Engineer: Which surface of the target does the binder cover?

Analyst: It covers one face of a DUF7768 domain-containing protein from Lachnospiraceae. Two stretches of helix supply much of that face: E15, L18, K19, I22, E23 and K26 on one, T47, Q48 and C49 on the other. Loops complete it with A12, G13 and S14, then L50, S51, E52 and E53. The surface is mostly polar and charged, with greasy spots at L18 and I22.

Engineer: The binder is a nanobody, numbered straight along its chain. These are the sequences we start from.

Target: MKIIYICSPYHAGSEKILKRNIEYAKELTREILLRGDAAITVHLYMTQCLSEENEKERNIGLTAGMDILRRCDGIIVGEKFGISEGMSKEIRCAKDGNMTIEYRD

Starting binder: QVQLVESGGGLVQPGGSLRLSCAASRSISSNSIWGWYRQAPGKERESVASHTPNGSLIYADSVKGRFTISRDNAKNTVYLQMNSLKPEDTAVYYCTTWDIFTSEESWGQGTQVTVSS

This is the structural model for those sequences.
């Protein structure tokens, strides 16, 4: 069983796009779980525990997310709705660590 | 299913204010998006304001700076403070919740807001 980090968009300027991003993240998570791996989908839970509007808490979440990523066996990148700046940093982190990278659209 | 009951609608003059309330029949998970939609005659329902679990607030451009969404978890209630009301704000206003985990959506029956001289 491998531990796979889920990389997909979250932040949105509209409720419709936010719901779409959440559903997409759940879809990717489902795919990883059904193939017999563990999924780590930080933006589905950290965004419920930390305030995005608090700079200190936002930095805590980003730092913790990167540290979790480095401890995963791989990353899955959901490209269906584009690559955000945050996603690009995660992809770079995975490449620098020679992690297995999978893409979905 | 959670039942949502809106209150606070009514008739108000342009430039006036109203505060809408939406009470839930039971505790709403902190993992839910609470929101307000509105539907004017002959128009599609549109998102007005949303309160997300991480404290992010989303507003339609047409209401930004005039409307404020807030929630009181102890009372299972979400509010919409509407200031500087315009005739274009005339609509039925609906309270909604969307559970992030289950994707369950709940809607109130709506409260009429009329902005007219």
């Amino acid at each position: 069983m491998k531990i796979i980090y889920i990389c997909s968009p979250y932040h949105a300027g509209s409720e419709k796009i936010l719901k779409r991003n959440i559903e997409y993240a759940k879809e990717l998570t489902r795919e990883i779980l059904l193939r017999g791996d563990a999924a780590i989908t930080v933006h589905l839970y950290m965004t419920q525990c930390l305030s995005e509007e608090n700079e200190k808490e936002r930095n805590i979440g980003l730092t913790a997310g990167m540290d979790i990523l480095r401890r995963c066996d791989g990353i899955i990148v959901g490209e269906k709705f584009g690559i955000s700046e945050g996603m690009s940093k995660e992809i770079r982190c995975a490449k620098d660590g020679n992690m297995t990278i999978e893409y979905r659209d | 299913q959670v039942q949502l009951v809106e209150s606070g609608g009514g008739l108000v003059q342009p430039g006036g204010s109203l505060r809408l309330s939406c009470a839930a029949s039971r505790s709403i998970s902190s993992n839910s998006i609470w929101g307000w939609y509105r539907q004017a005659p002959g128009k599609e329902r549109e998102s007005v304001a949303s309160h997300t679990p991480n404290g992010s607030l989303i507003y339609a451009d047409s209401v930004k700076g005039r409307f404020t969404i807030s929630r009181d978890n102890a009372k299972n209630t979400v509010y919409l403070q509407m200031n500087s009301l315009k005739p274009e704000d005339t609509a039925v206003y609906y309270c909604t919740t969307w559970d992030i985990f289950t994707s369950e959506e709940s809607w109130g029956q709506g409260t009429q807001v009329t902005v007219s001289s």

Analyst: Every structure and every binding effect discussed here is computed; none is a laboratory measurement. In the starting model, the binder's I33, Y37 and S50 meet target E15, and T52 lies on target L18. N54 reaches T47 and E52, while I58 rests on S14. From CDR3, W98 covers K19, I22 and E23, I100 touches I22, and S103 hydrogen-bonds to E23 and K26. The backbones of I100 and F101 also bond to K26, and E105 forms a salt bridge with K19.

Engineer: Step 1 is the edit G55Y, in CDR2. What does a large aromatic do there?

Analyst: It is predicted to be tolerated, with no real change, so the start remains the incumbent. G55 only grazes target E53, whereas Y55 lies against target S51. The extra contact seems to add little, perhaps because a small polar serine offers an aromatic ring little to hold.

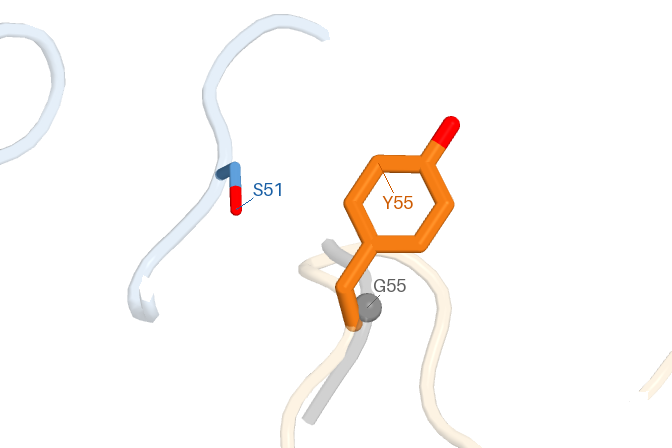
The edit G55Y beside target S51, with the old side chain in gray, the new one in orange and the target in blue. Only one of the repeated predictions is pictured each time, with dashes for its possible hydrogen bonds; the text goes by what most predictions agree on, which may be fewer bonds.

Engineer: Step 2 pairs S56L in CDR2 with S103E in CDR3. How does the pair fare?

Analyst: The calculation strongly disfavors it, and the incumbent stays. S56 grazes target E52 and E53, and S103 hydrogen-bonds to E23 and K26; neither replacement can be placed reliably. One plausible problem is that E103 brings a negative charge near target E23, but the two edits can't be separated.

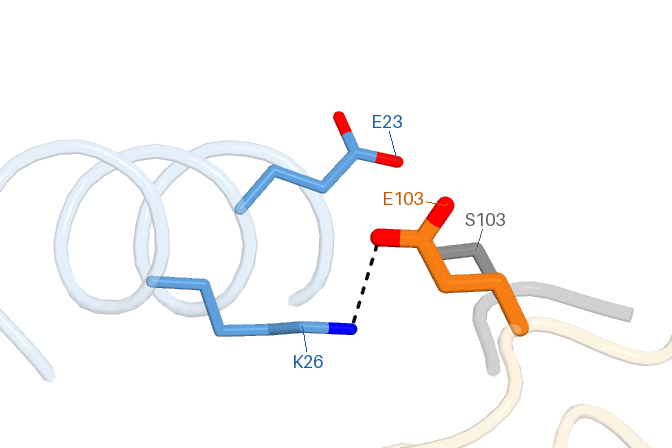
The edit S103E near target E23 and K26.

Engineer: Step 3 changes two CDR3 residues, W98T and I100M. What happens?

Analyst: The modelled interface deteriorates badly, so neither edit is kept. W98 covers target K19, I22 and E23, and I100 sits on I22 while its backbone bonds to K26. The model gives no dependable position for T98 or M100. Threonine is much smaller than tryptophan and not aromatic, which may leave I22 poorly covered, though I100M could share the blame.

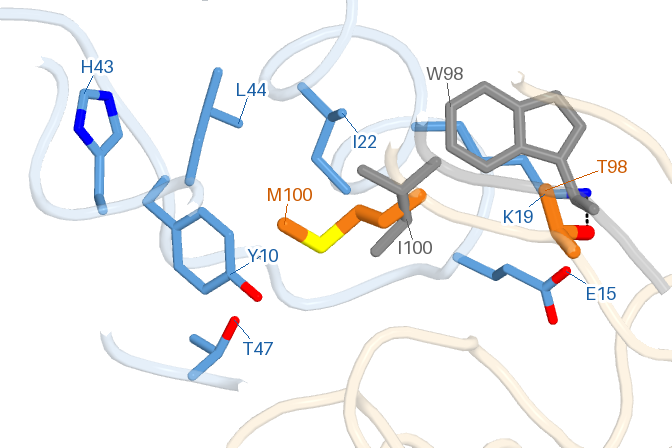
The edits W98T and I100M, with target residues including K19, I22 and T47.

Engineer: Step 4 puts charge in two places, S56R and W98D. Does that suit the target?

Analyst: Binding is predicted to weaken greatly, and the incumbent is unchanged. Neither new side chain settles into a trustworthy position. Arginine might be expected to suit target E52 and E53, so charge at 56 doesn't explain the loss. D98 replaces a broad aromatic with a small acid near target E23, a likelier fault, but still an inference from a pair.

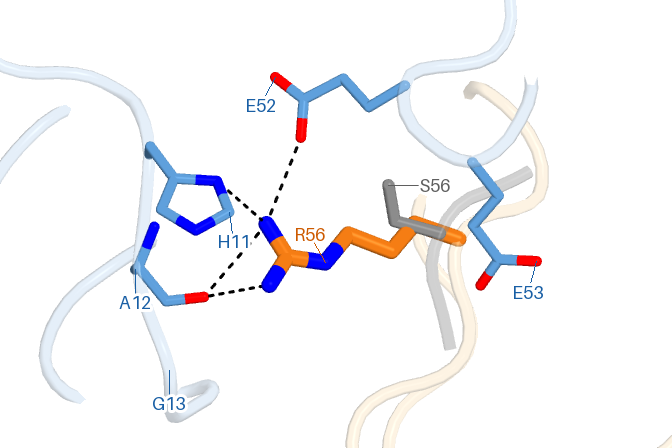
The edit S56R near target H11, A12, G13, E52 and E53.

Engineer: Step 5 is S50K with I58M, both in CDR2. S50 bonds to target E15 and I58 rests on S14. Are the longer side chains accepted?

Analyst: No, the pair is predicted to be severely damaging and is dropped. The model is unsure where K50 and M58 go, so there are no new contacts to read. Lysine's charge is opposite to that of E15, so simple charge matching doesn't account for the result; lysine's greater length might.

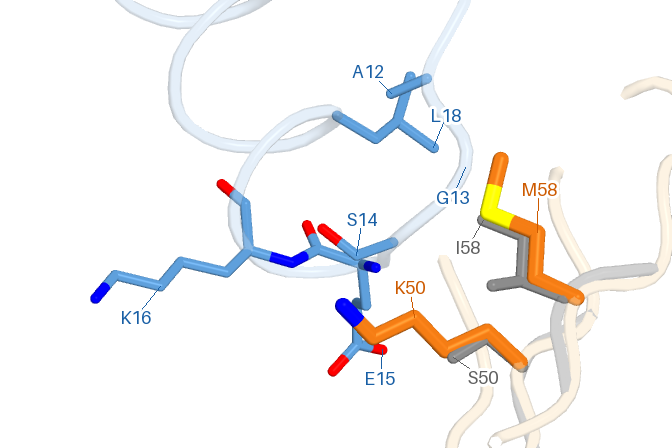
The edits S50K and I58M, laid onto the earlier design's pose, near target residues including S14, E15 and L18.

Engineer: Step 6 is a single edit, S103T. Both side chains carry a hydroxyl, so does the swap matter?

Analyst: It does: the calculation disfavors it, plainly though not drastically, and S103 stays. The serine's hydrogen bonds to target E23 and K26 disappear, and T103 only brushes both residues. I33 gains contact with target K19, which doesn't make up for it. Threonine's extra bulk probably disturbs the bonding.

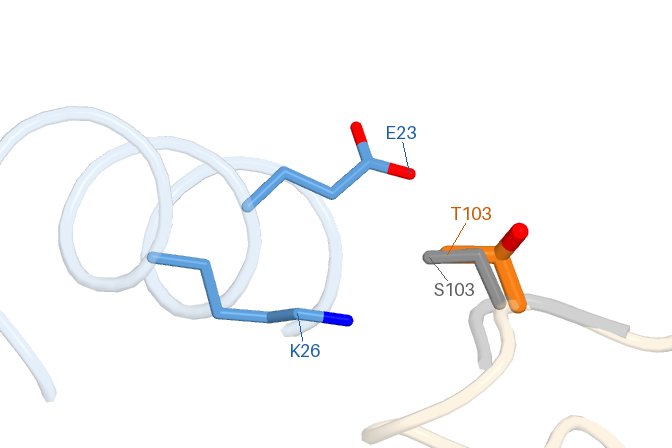
The edit S103T near target E23 and K26.

Engineer: Step 7 combines I33M in CDR1, I58T in CDR2 and I100P in CDR3. What is the effect?

Analyst: The modelled interface is much worse, and all three edits are set aside. In the incumbent, I33 touches target E15 and L18, I58 touches S14, and I100 touches I22 and bonds to K26 through its backbone. None of the replacements is placed with confidence. Proline's rigid backbone may not preserve the bond to K26, but three edits at once leave the cause open.

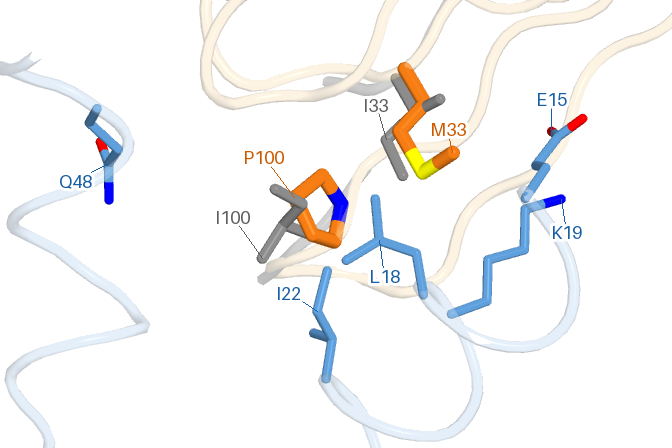
The edits I33M and I100P near target E15, L18, K19, I22 and Q48.

Engineer: Step 8 is S56T with L57T, neighbors in CDR2. Is anything gained?

Analyst: Nothing measurable in the prediction; the pair is neutral, and the incumbent holds. T56 now rests against target E52, while residue 57 loses its faint touch on E53. Both contacts are slight, which may be why the exchange hardly registers.

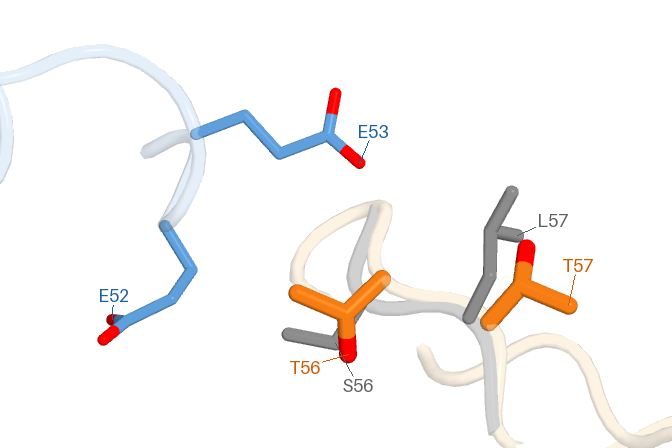
The edits S56T and L57T near target E52 and E53.

Engineer: Step 9 is T52L with S56D. The second places an acid near two target glutamates. What does the calculation say?

Analyst: It favors the pair, so T52L and S56D are both carried forward in a new incumbent. L52 still lies on target L18, now with a greasier side chain. D56 bonds to target S51 and to the backbone of E52, and these bonds may outweigh its like charge close to E53. Y37 gains a bond to K19 and N54 one to the backbone of T47, although I33 lets go of E15 and L18. The credit can't be divided between the edits.

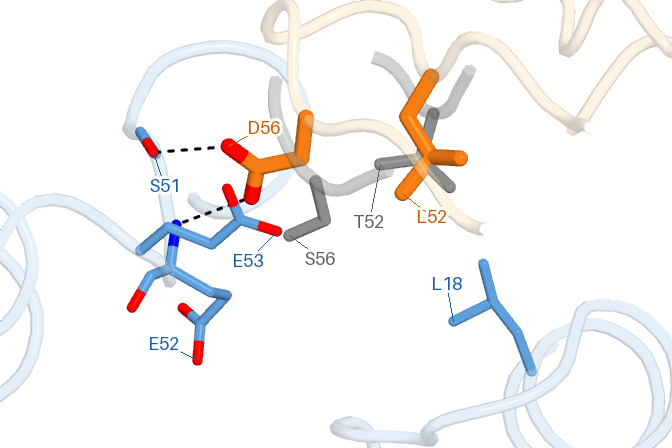
The edits T52L and S56D near target L18, S51, E52 and E53.

Engineer: Step 10 tries N31S and I58L on that new incumbent. How do they do?

Analyst: They are predicted to be tolerated, with no clear shift, and are not adopted. S31 only skims target Q48, where N31 lay against it, while L58 keeps the contact with S14. Bonds from Y37 to K19 and from S47 to E15 are lost. Isoleucine and leucine are similar in size and greasiness, which fits the small effect at 58.

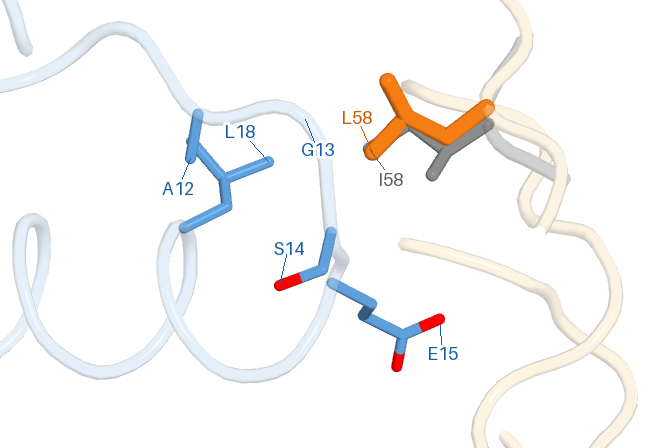
The edit I58L near target A12, G13, S14, E15 and L18.

Engineer: Step 11 is S50T, F101V and S103Y. What does that trio do?

Analyst: It is strongly disfavored, and the incumbent stands. S50 and S103 bond to the target's E15 and to its E23 and K26, and F101 bonds to K26 through its backbone. All three replacements lack a reliable position. Tyrosine is far larger than serine and may not fit at 103, yet the trio can't show which edit does the harm.

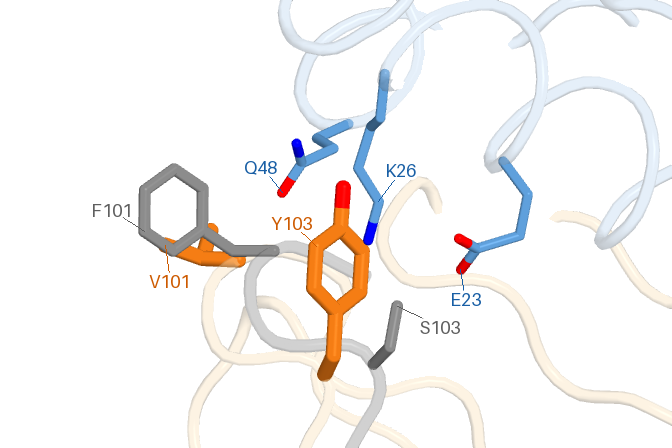
The edits F101V and S103Y, laid onto the earlier design's pose, near target E23, K26 and Q48.

Engineer: Step 12 is S30T and N31S in CDR1, with L57T in CDR2. Where does that lead?

Analyst: The modelled interface improves, and all three edits join the incumbent. The contacts don't say why: residue 30 has no steady target contact before or after, S31 touches Q48 less than N31 did, and T57 grazes E53 just as L57 did. No single edit can claim the gain.

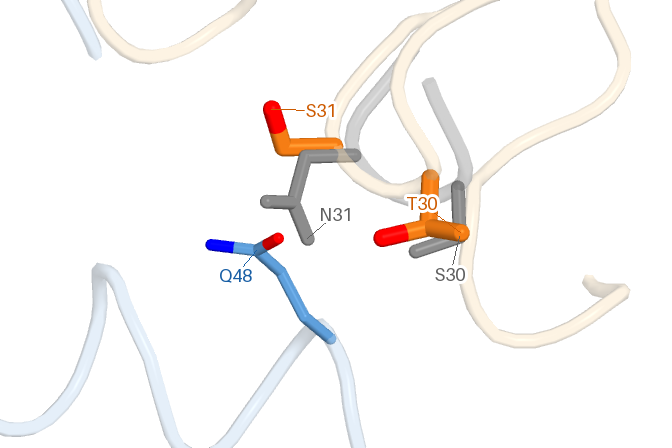
The edits S30T and N31S near target Q48.

Engineer: Step 13 is S32T alone, also in CDR1. What does one added methyl do?

Analyst: It is predicted to be advantageous, and S32T is carried forward. Because it is a single edit, the gain belongs to it. Neither side chain holds a steady contact with the target, however, so the contacts leave the reason unknown.

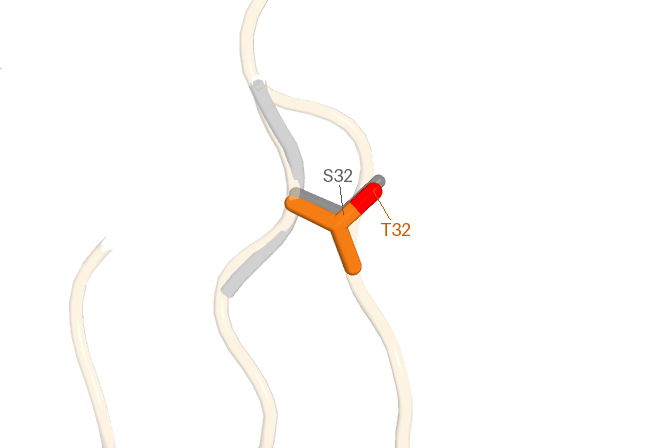
The edit S32T, with no target residue close enough to be drawn.

Engineer: Step 14 is N54S with D56R. Arginine should like the target's E52 and E53, shouldn't it?

Analyst: It does find them, yet binding is predicted to weaken greatly, and the incumbent stays. R56 forms salt bridges with both glutamates and bonds to the backbone of A12. Against that, D56's bonds to S51 and the backbone of E52 are gone. So are N54's side-chain bonds to the backbone of T47 and L50; S54 keeps only a backbone-to-backbone bond with Q48. The lost hydrogen bonds probably cost more than the new charge pairs return.

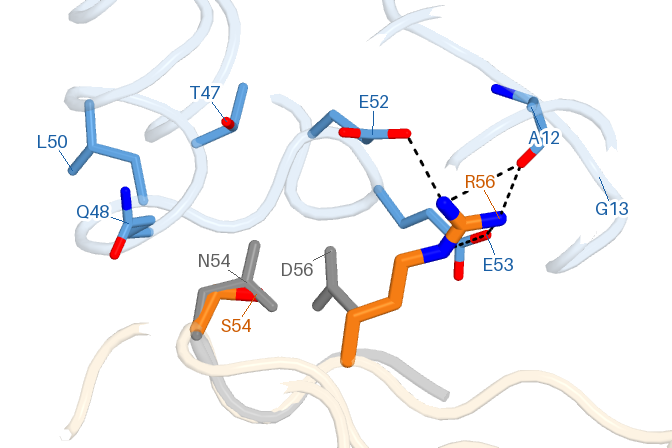
The edits N54S and D56R near target residues including T47, Q48, L50, E52 and E53.

Engineer: Step 15 is N54L with I58Y. Does extra contact area help?

Analyst: No, the calculation comes out heavily against the pair, and neither edit is kept. Y58 touches more of the target, from A12 through E15 and on L18, and bonds to the backbone of A12. L54 still lies on Q48 and L50, but a leucine side chain can't hydrogen-bond, so the bonds to T47 and L50 vanish. That loss is a reasonable suspect. P53 and I100 also lose contact with Q48.

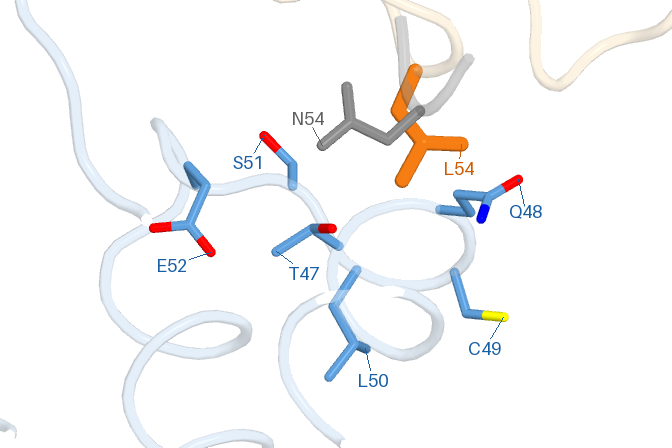
The edit N54L near target residues T47 through E52.

Engineer: Step 16 is G35K, a single edit in CDR1 where glycine grazes target E15. Does the opposite charge help?

Analyst: It is predicted to be highly damaging, and G35 remains. The model can't settle K35, so no contact explains the fall. Glycine has no side chain, and the likeliest reading is that a long one has no room here, whatever its charge.

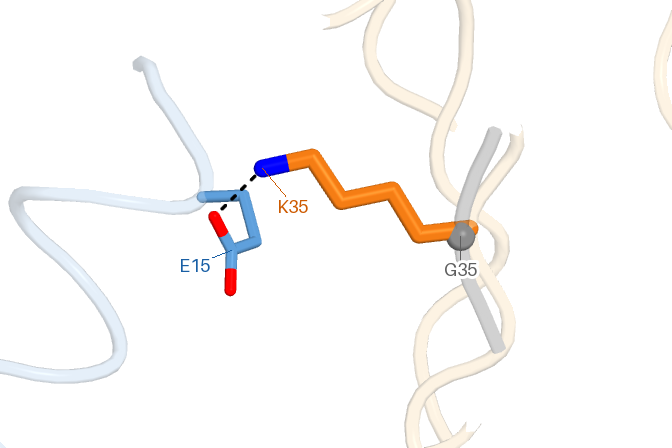
The edit G35K near target E15.

Engineer: Step 17 is L52N with F101E. What changes?

Analyst: The modelled interface deteriorates sharply, and the incumbent is kept. N52 merely grazes target L18, where L52 lay firmly on it; a polar side chain is a poor match for leucine. E101 keeps the backbone bond to K26 but loses F101's contact with Q48. I33 regains L18, while S50 loses its bond to E15. The two edits' shares remain unknown.

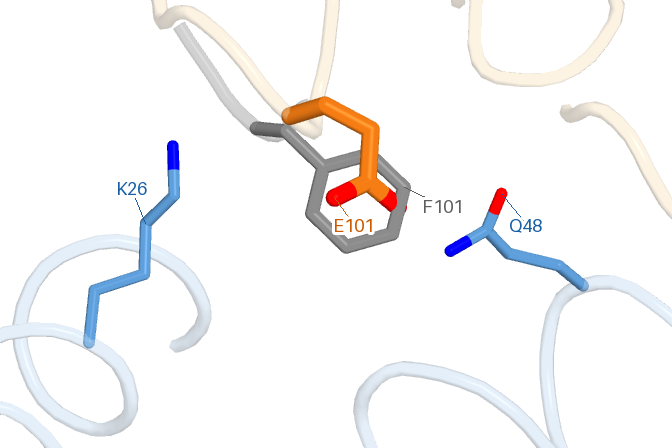
The edit F101E near target K26 and Q48.

Engineer: Step 18 tests I58L by itself. Is it any different alone?

Analyst: It is neutral again, so the incumbent keeps I58. L58 touches target G13 as well as S14, a minor addition. Similar greasy side chains appear interchangeable here.

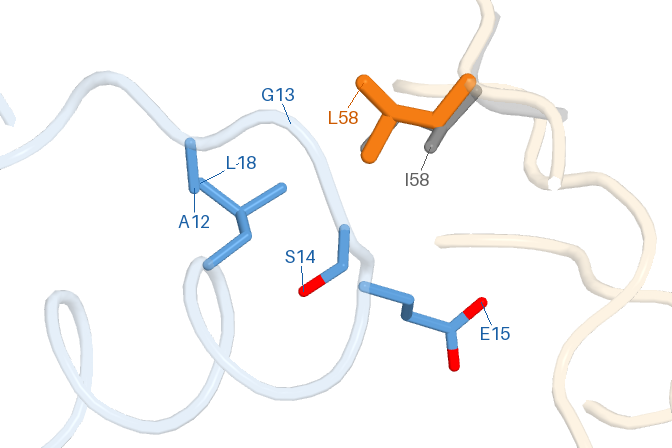
The edit I58L near target A12, G13, S14, E15 and L18.

Engineer: Step 19 is W34R, P53G and D56N. How does that set turn out?

Analyst: It is strongly disfavored, and none of it is adopted. N56 keeps the bond to target S51 but not the one to the backbone of E52. G53 no longer touches Q48, and R34 loses W34's faint touch on E15. Losing contacts at several points may explain the drop, but not which edit matters most.

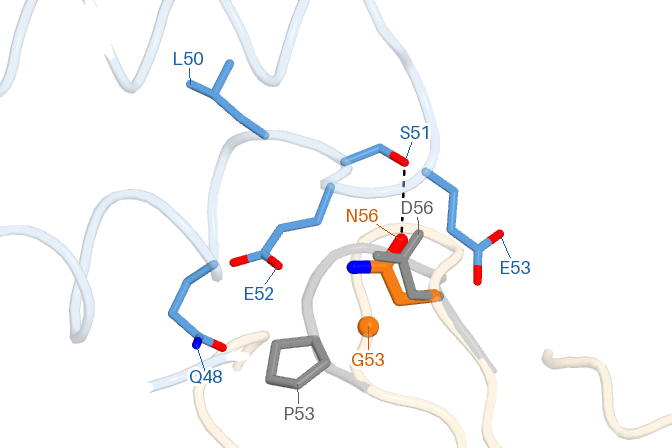
The edits P53G and D56N near target Q48, L50, S51, E52 and E53.

Engineer: Which design is best overall, then?

Analyst: The incumbent from step 13. It carries S30T, N31S, S32T, T52L, S56D and L57T, and is predicted to bind far better than the start, with moderate confidence in its modelled interface.

Final binder: QVQLVESGGGLVQPGGSLRLSCAASRSISTSTIWGWYRQAPGKERESVASHLPNGDTIYADSVKGRFTISRDNAKNTVYLQMNSLKPEDTAVYYCTTWDIFTSEESWGQGTQVTVSS

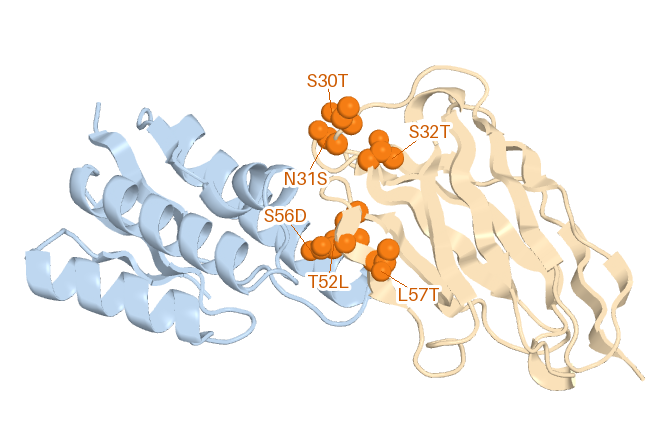
The whole final complex, with the target in pale blue, the binder in pale orange and the side chains that differ from the start as orange spheres.

Engineer: What does this target want from a binder?

Analyst: In CDR3, the predictions favor a broad aromatic at 98 over K19, I22 and E23, and a greasy residue at 100 on I22. Both W98 replacements and both I100 replacements fail, though always in company. Position 103 wants a small serine bonding to E23 and K26; even threonine alone is worse. F101 is best left as it is, on weaker evidence, since its edits were never tested alone.

In CDR2, the model favors a greasy residue at 52 on L18, asparagine at 54 bonding to the backbone of T47 and L50, and aspartate at 56 bonding to S51 and the backbone of E52. Arginine at 56 fails twice, each time with another edit, so the nearby glutamates aren't a simple invitation to add positive charge. S50, facing E15, also looks worth keeping. Position 58 accepts isoleucine or leucine, and 55 tolerates tyrosine without benefit.

In CDR1, glycine at 35 should stay, as lysine alone is very damaging. Threonine at 32 helps for reasons the contacts don't show. Overall, the predictions favor keeping specific hydrogen bonds and snug greasy contacts, and avoiding bulk at tight positions or contact area gained at the expense of those bonds.